Binder substitutions against a dirigent protein

The target is the dirigent protein from Verrucomicrobiota bacterium.

Target sequence: MQGTGGCVFDFLVSNSGYATELGAFTGYAEFIPNLCDLTYTGFFYWTAANGDQISGPFSGYLTPTATQGVFDNHETAIVTGGTGRFAGATGIFTLTGQVNFATLSFALPWKGTISSVGSTK

Starting binder sequence: DFYVAGEGLALAAFAELAYLYRGNVSSVEEMRRRFERIFERREEAGREWIEEAREEGLDVDSEIFERFMERLREVAEEIVEDYERRQ

This is the structural model for those sequences.
Amino acid sequence: MQGTGGCVFDFLVSNSGYATELGAFTGYAEFIPNLCDLTYTGFFYWTAANGDQISGPFSGYLTPTATQGVFDNHETAIVTGGTGRFAGATGIFTLTGQVNFATLSFALPWKGTISSVGSTK
Amino acid sequence: DFYVAGEGLALAAFAELAYLYRGNVSSVEEMRRRFERIFERREEAGREWIEEAREEGLDVDSEIFERFMERLREVAEEIVEDYERRQ
Repeated sequence: MQGTGGCVFDFLVSNSGYATELGAFTGYAEFIPNLCDLTYTGFFYWTAANGDQISGPFSGYLTPTATQGVFDNHETAIVTGGTGRFAGATGIFTLTGQVNFATLSFALPWKGTISSVGSTK
Repeated sequence: DFYVAGEGLALAAFAELAYLYRGNVSSVEEMRRRFERIFERREEAGREWIEEAREEGLDVDSEIFERFMERLREVAEEIVEDYERRQ
């Protein structure tokens, strides 16, 4: 028996962005939300313009607020892999932010560092 | 000095899916209308994001984006069916 009423779904998500250590990047992630408890997990793969990559697991959750459609968001992402100048890199990024699905607006201020294994000047 | 495009759109979709999953609508018709708007807004915002990234030399994987949209529709239908069973 499969497909009966579970809370957990799986998505593949494209993304892009900017980070001080990577510069501009593209990537994707496995994204596995639980609609019953508002938690999620996943694994990201981000590639800088020159082809160097970082990757790792993430997890987080949403907390409803008093305003309908607005949720607080908390997420932790961990760098466990990398290539090129990021080979052997580690890092932790955290997010304490907010999303509003009614206006499709969000504030997702990531904070954290990535430990480079060396200079590649 | 750090942001991720696409993540906000996915999290907003997740939040609305969860909101609707909890039955926060007055009818199946309202739930379906909300899902159609989610699909339209997410698709429009996603295509704009992909175009902007490509103008900056970033080749965002549009096949993964299309897979996300297909999956979103599948999940939405499961939620609608679950809501109907509970009425």

All structures and binding effects described here are computed predictions, and none has been measured.

1. The binder's first residue, D1, grazes target Y18, A19 and T20, while G8 in helix 1 brushes target F106 and L108. What comes of D1→S with G8→A? The pair is favored by the calculation and becomes the working design. S1 makes a backbone hydrogen bond to target T20, and A8 rests against target F106. Alanine may fill a small gap and steady the helix, but neither substitution is tested alone.

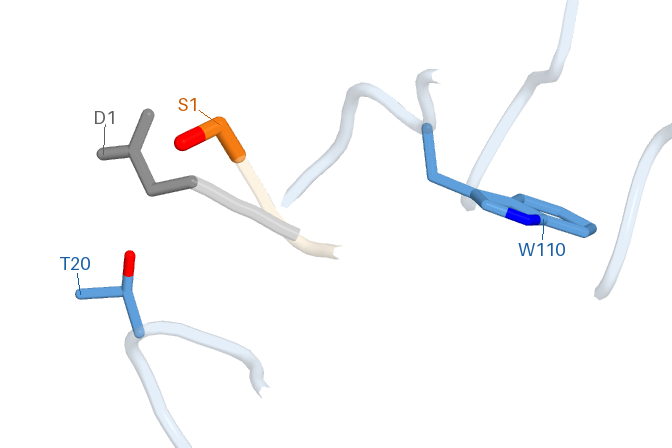
D1→S beside target T20 and W110, with the old side chain gray, the new one orange and target residues blue. These views use one predicted model apiece and draw its polar contacts as dashes; some don't hold up in repeat predictions, and the text doesn't count them.

2. Binder E16 in helix 1 lies against target F101, R41 in helix 2 skims target A102 and L104, and D82 in helix 3 has no lasting contact. How do E16→Y, R41→F and D82→M fare together? They are strongly disfavored and are dropped. Y16 still meets target F101, F41 meets target L104, and M82 stays uninvolved. Binder A8, A18 and R42 lose their packing against target F106, L35 and L104, respectively, so the new rings may disturb the surrounding fit.

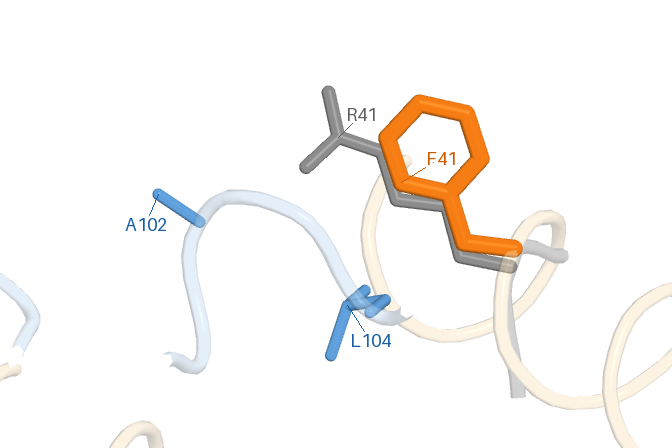
R41→F with target A102 and L104.

3. In helix 2, binder R42 leans on target L104. What does R42→Y do? The calculation favors it, and it joins the working design. Y42 keeps the same partner, while binder Y3, V4 and A15 gain contacts with target G17, F25 and F101, respectively. An aromatic ring probably suits the nonpolar leucine better than a flexible, charged arginine does.

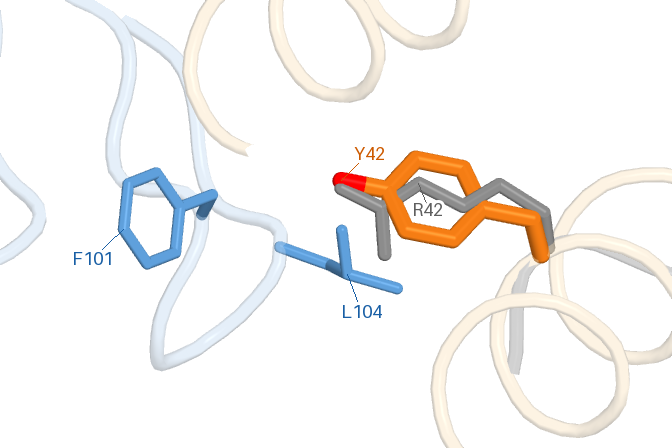
R42→Y with target F101 and L104.

4. V4, in the binder's opening loop, nestles among target N15, F25, W46 and W110. Does V4→D change the prediction? Hardly, so the working design keeps valine. D4 hydrogen-bonds to target N15 and still touches F25, but leaves both tryptophans. The new polar bond may roughly repay the lost nonpolar packing.

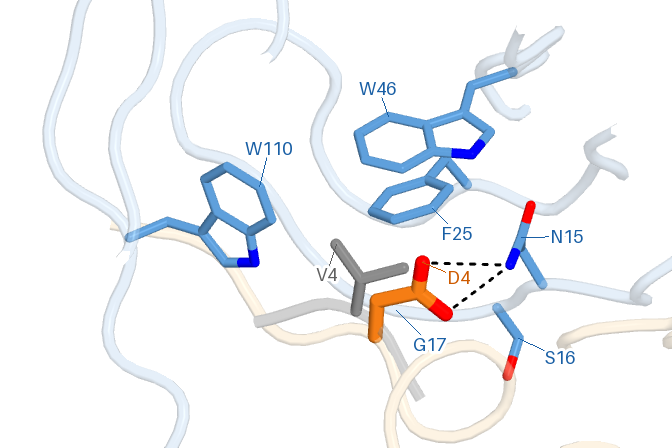
V4→D among target N15, F25, W46 and W110.

5. Suppose V4→D, at that same site by target N15 and the aromatic rings, comes with Y83→F, at a helix 3 position lacking stable target contact. What follows? Again the calculation has no real preference, and neither is kept. D4 bonds to target N15, binder F2 picks up target F25, and F83 stays off the interface, which may be why removing the hydroxyl matters little.

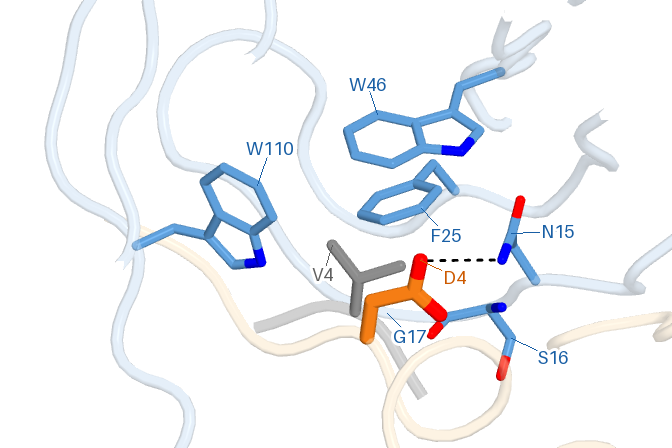
V4→D in this round, with target N15, F25, W46 and W110.

6. Binder S1 now only brushes target T20, and A8 sits against target F106. What is the effect of S1→G with A8→S? The result is about level, and the working design stands. G1 grazes target T20 and G112, while S8 makes only light contact with target F106 and L108. Binder L11 also loses target L108. The contacts do not explain why this looser packing costs so little.

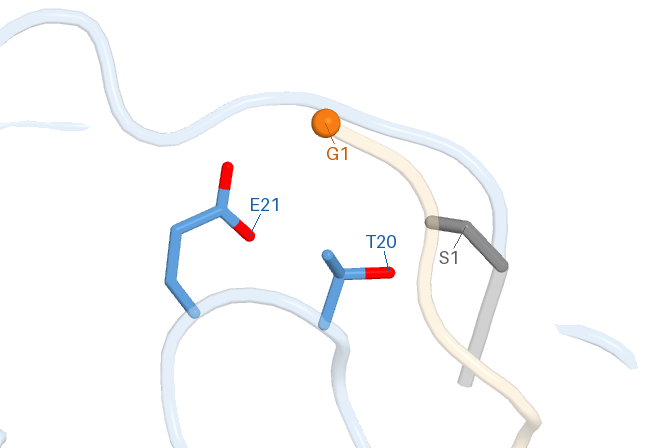
S1→G near target T20 and E21, with the old binder laid onto the new pose.

7. At the start of helix 1, binder A5 shares a backbone hydrogen bond with target S16. How is A5→P received? It is neither favored nor disfavored, and is not adopted in this round. Proline has no amide hydrogen to donate, and P5 merely skims target S16. Its rigid ring often suits the first turn of a helix, which may offset the missing bond.

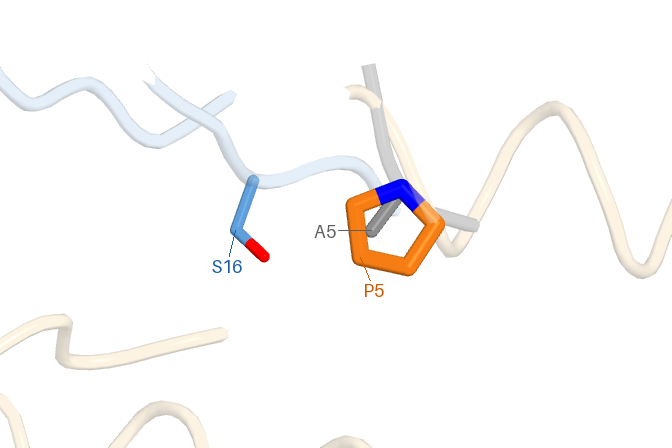
A5→P next to target S16.

8. Binder R71 in helix 3 forms a salt bridge with target D10, hydrogen-bonds to that residue's backbone and lies against target F11. What happens with R71→L? The calculation disfavors it, so arginine stays. L71 preserves the contact with target F11 but can make neither polar interaction with D10. That loss is the likely cause, although binder Y3 and V4 also shed some packing.

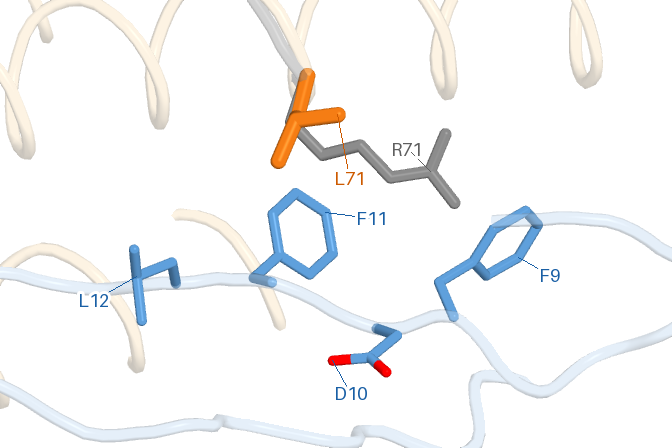
R71→L with target F9, D10, F11 and L12.

9. Binder V4 touches target N15, F25, W46 and W110, A5 bonds to target S16, and R22 in helix 1 grazes target C36 and L38. What if V4→D, A5→P and R22→Q arrive together? The combination is favored, and all three enter the working design. D4 hydrogen-bonds to target N15 and the S16 backbone, while P5 and Q22 make only glancing contacts. Binder Y3 loses its backbone bond to target Y18, but F2 gains one to target W110 and reaches target F25. Since V4→D and A5→P are each neutral alone, the gain may come from their jointly resettling the loop, from Q22, or from both.

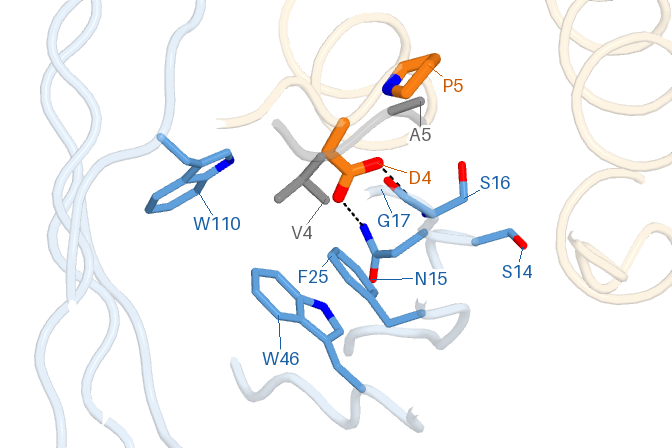
V4→D and A5→P with target N15, S16, F25, W46 and W110.

10. Binder D4 now bonds to target N15 and S16. In helix 1, L9 brushes target F106, and A10 meets target V13 and F31. Where do D4→L, L9→T and A10→R lead? This set is disfavored and discarded. L4 lies against target F25, W46 and W110, T9 has no stable partner, and R10 adds a salt bridge to target E75. Losing the aspartate's hydrogen bonds may outweigh these gains, though threonine's modest fit to helices or arginine's bulk could also contribute.

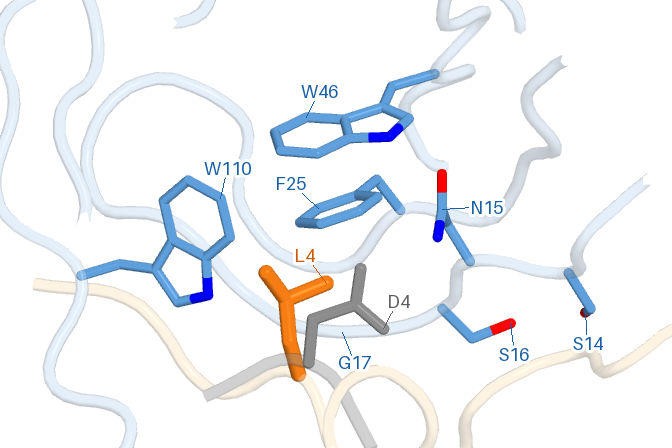
D4→L with target N15, S16, F25, W46 and W110.

11. From helix 3, binder F68 covers target F11, L12 and V13. How does F68→V compare? It is heavily disfavored by the calculation, and phenylalanine remains. V68 touches target L12, V13 and S14 but no longer reaches F11, and binder A10 loses target F31. The large ring probably fills space along this nonpolar strand that a short, branched side chain cannot.

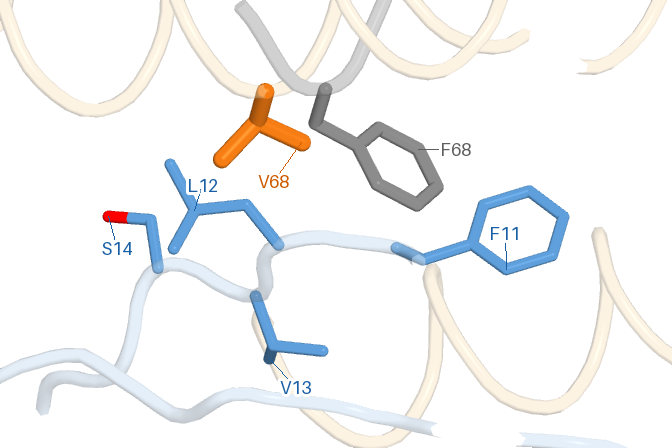
F68→V along target F11, L12, V13 and S14.

12. Binder E56 in helix 2 skims target Y18, and L58 in the following loop rests on target Y18, A24 and T26. What results from E56→Y with L58→Q? Little changes in the prediction, and the working design is retained. Y56 finds no lasting partner. Q58 keeps target A24 and hydrogen-bonds to the backbone of target G17 and F25, apparently an even trade of packing for polar bonds.

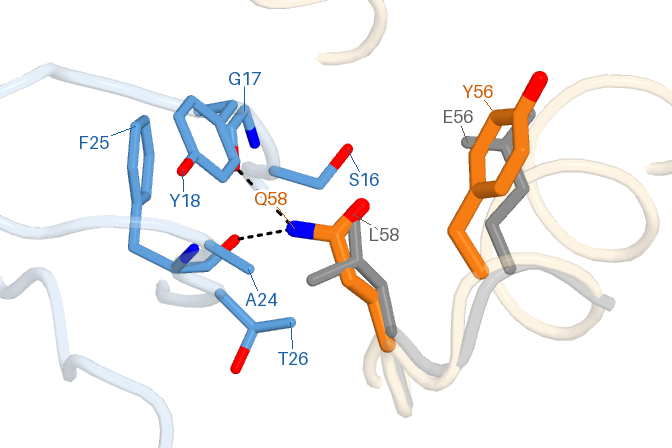
L58→Q and E56→Y with target G17, Y18, A24, F25 and T26.

13. Binder Y21 in helix 1 bonds to the backbone of target G6 and contacts target L35 and C36. Loop residue D61 makes a backbone hydrogen bond to target S14, and L72 in helix 3 meets target F11. What do Y21→L, D61→H and L72→Y bring? The calculation strongly disfavors them, and none is carried forward. The binder cannot be placed reliably, so its new contacts are unknown. Losing tyrosine's ring and hydroxyl at 21 or crowding position 72 could be responsible, but the effects cannot be separated.

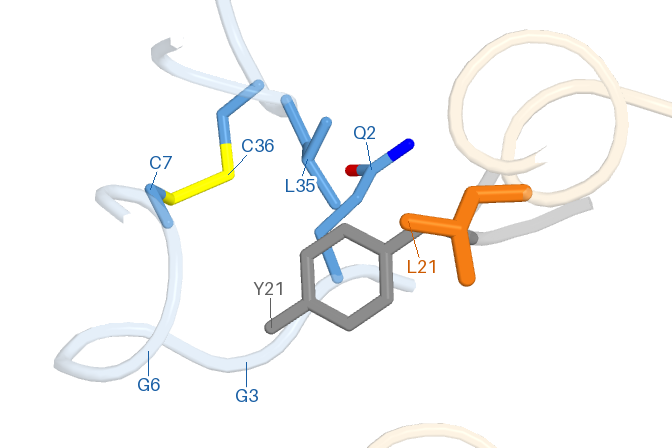
Y21→L near target G6, L35 and C36, with the variant laid onto the earlier design's pose.

14. With binder D4 bonded to target N15 and S16, and A12 in helix 1 against target F106, how do D4→F and A12→F turn out? They are disfavored, leaving the working design as it is. F4 contacts target N15, F25, W46 and W110, and F12 spreads across target V99, N100, F101, L104, S105 and F106. However, the aspartate's bonds disappear, as does the backbone bond between binder F2 and target W110. Added bulk may be a poor substitute for these precise interactions.

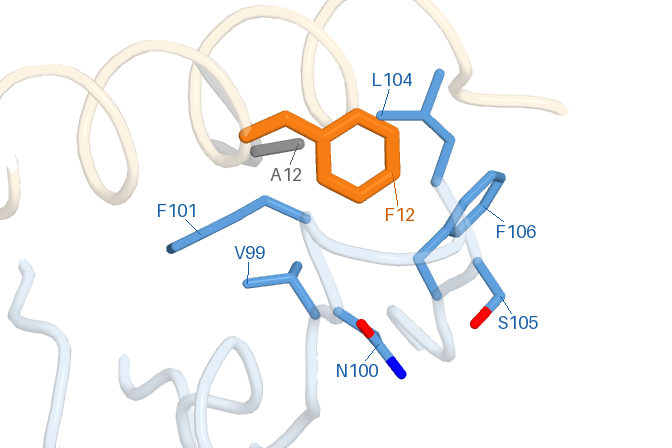
A12→F amid target V99, N100, F101, L104, S105 and F106.

15. Binder W49 in helix 2 lies on target S14 and hydrogen-bonds to target S16. Does W49→F matter? The calculation is largely indifferent, and tryptophan is kept. F49 lacks the ring NH needed for that bond and only brushes target S14, while binder R67 gains contact with target L12. The tryptophan's interactions seem to contribute little, or to be compensated.

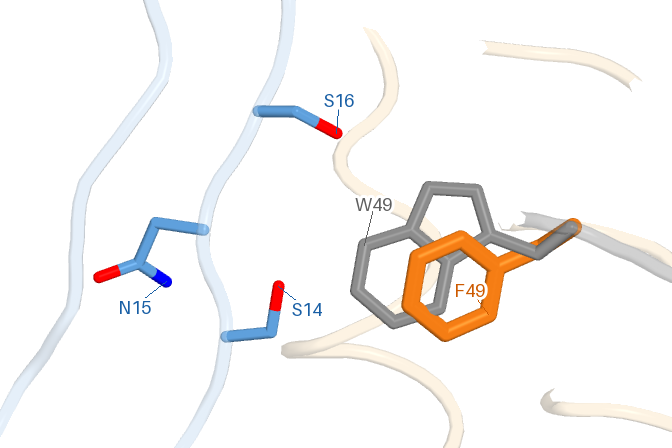
W49→F beside target S14, N15 and S16.

16. Binder L9 in helix 1 has only a light contact with target F106. What about L9→I? It comes out roughly even and is not taken up. I9 grazes the same residue, as might be expected when similar nonpolar side chains are exchanged at the edge of an interface.

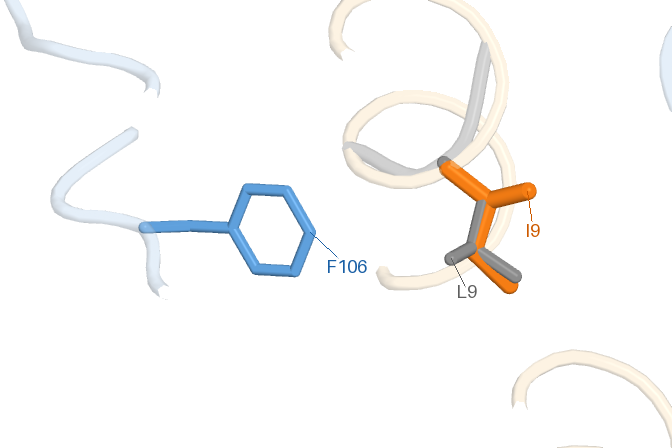
L9→I near target F106.

17. Binder D4 bonds to target N15 and S16, Y21 engages target G6, L35 and C36, and L58 rests on target Y18, A24 and T26. How does the calculation treat D4→E, Y21→P and L58→T? They are disfavored by a wide margin and set aside. No dependable binding arrangement emerges, so contacts offer no explanation. Proline at 21 may distort helix 1 as well as remove the tyrosine's interactions, but the other substitutions could share the blame.

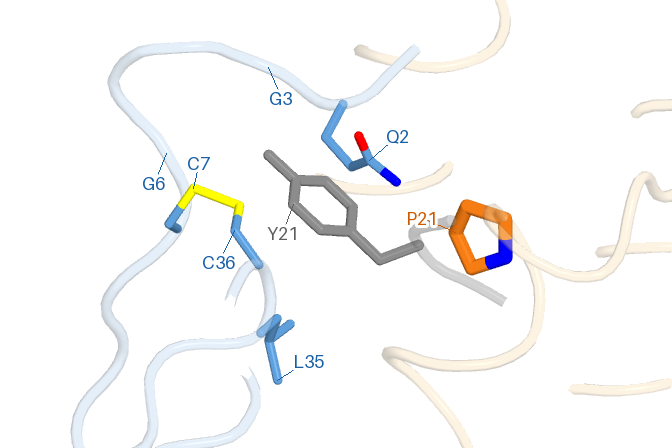
Y21→P near target G6, L35 and C36, with the variant laid onto the earlier design's pose.

The best design overall is the one from round 9, carrying D1→S, V4→D, A5→P, G8→A, R22→Q and R42→Y. The calculation strongly favors it over the start and predicts its interface with confidence.

Final binder sequence: SFYDPGEALALAAFAELAYLYQGNVSSVEEMRRRFERIFERYEEAGREWIEEAREEGLDVDSEIFERFMERLREVAEEIVEDYERRQ

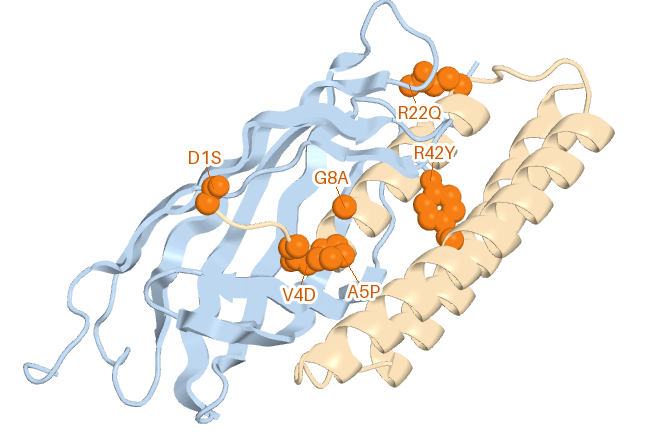
The final complex, with the target pale blue, the binder pale orange and side chains that differ from the start as orange spheres.

The predictions favor a binder that covers this target's nonpolar strands and adds well-placed polar bonds. Single substitutions give the clearest guidance: a large aromatic side chain at binder 68 for target F11 through V13, arginine at 71 for target D10, and tyrosine at 42 for target L104. Binder F2, L11 and F14 also pack broadly in the model, the first around target W46 and W110 and the others around target F31 and Y40, although no round varies them.

Evidence from combined substitutions is less certain. It favors alanine at binder 8 and 12 beside target F106, tyrosine at 21 near target G6 and L35, and aspartate at 4 for target N15 and S16 when P5 and Q22 accompany it. Binder positions 9, 49, 56 and 58 each tolerate at least one alternative. The predictions argue against shrinking binder F68, removing the charge of R71 or placing proline late in helix 1, and against assuming that larger nonpolar side chains help simply because they touch more of the target.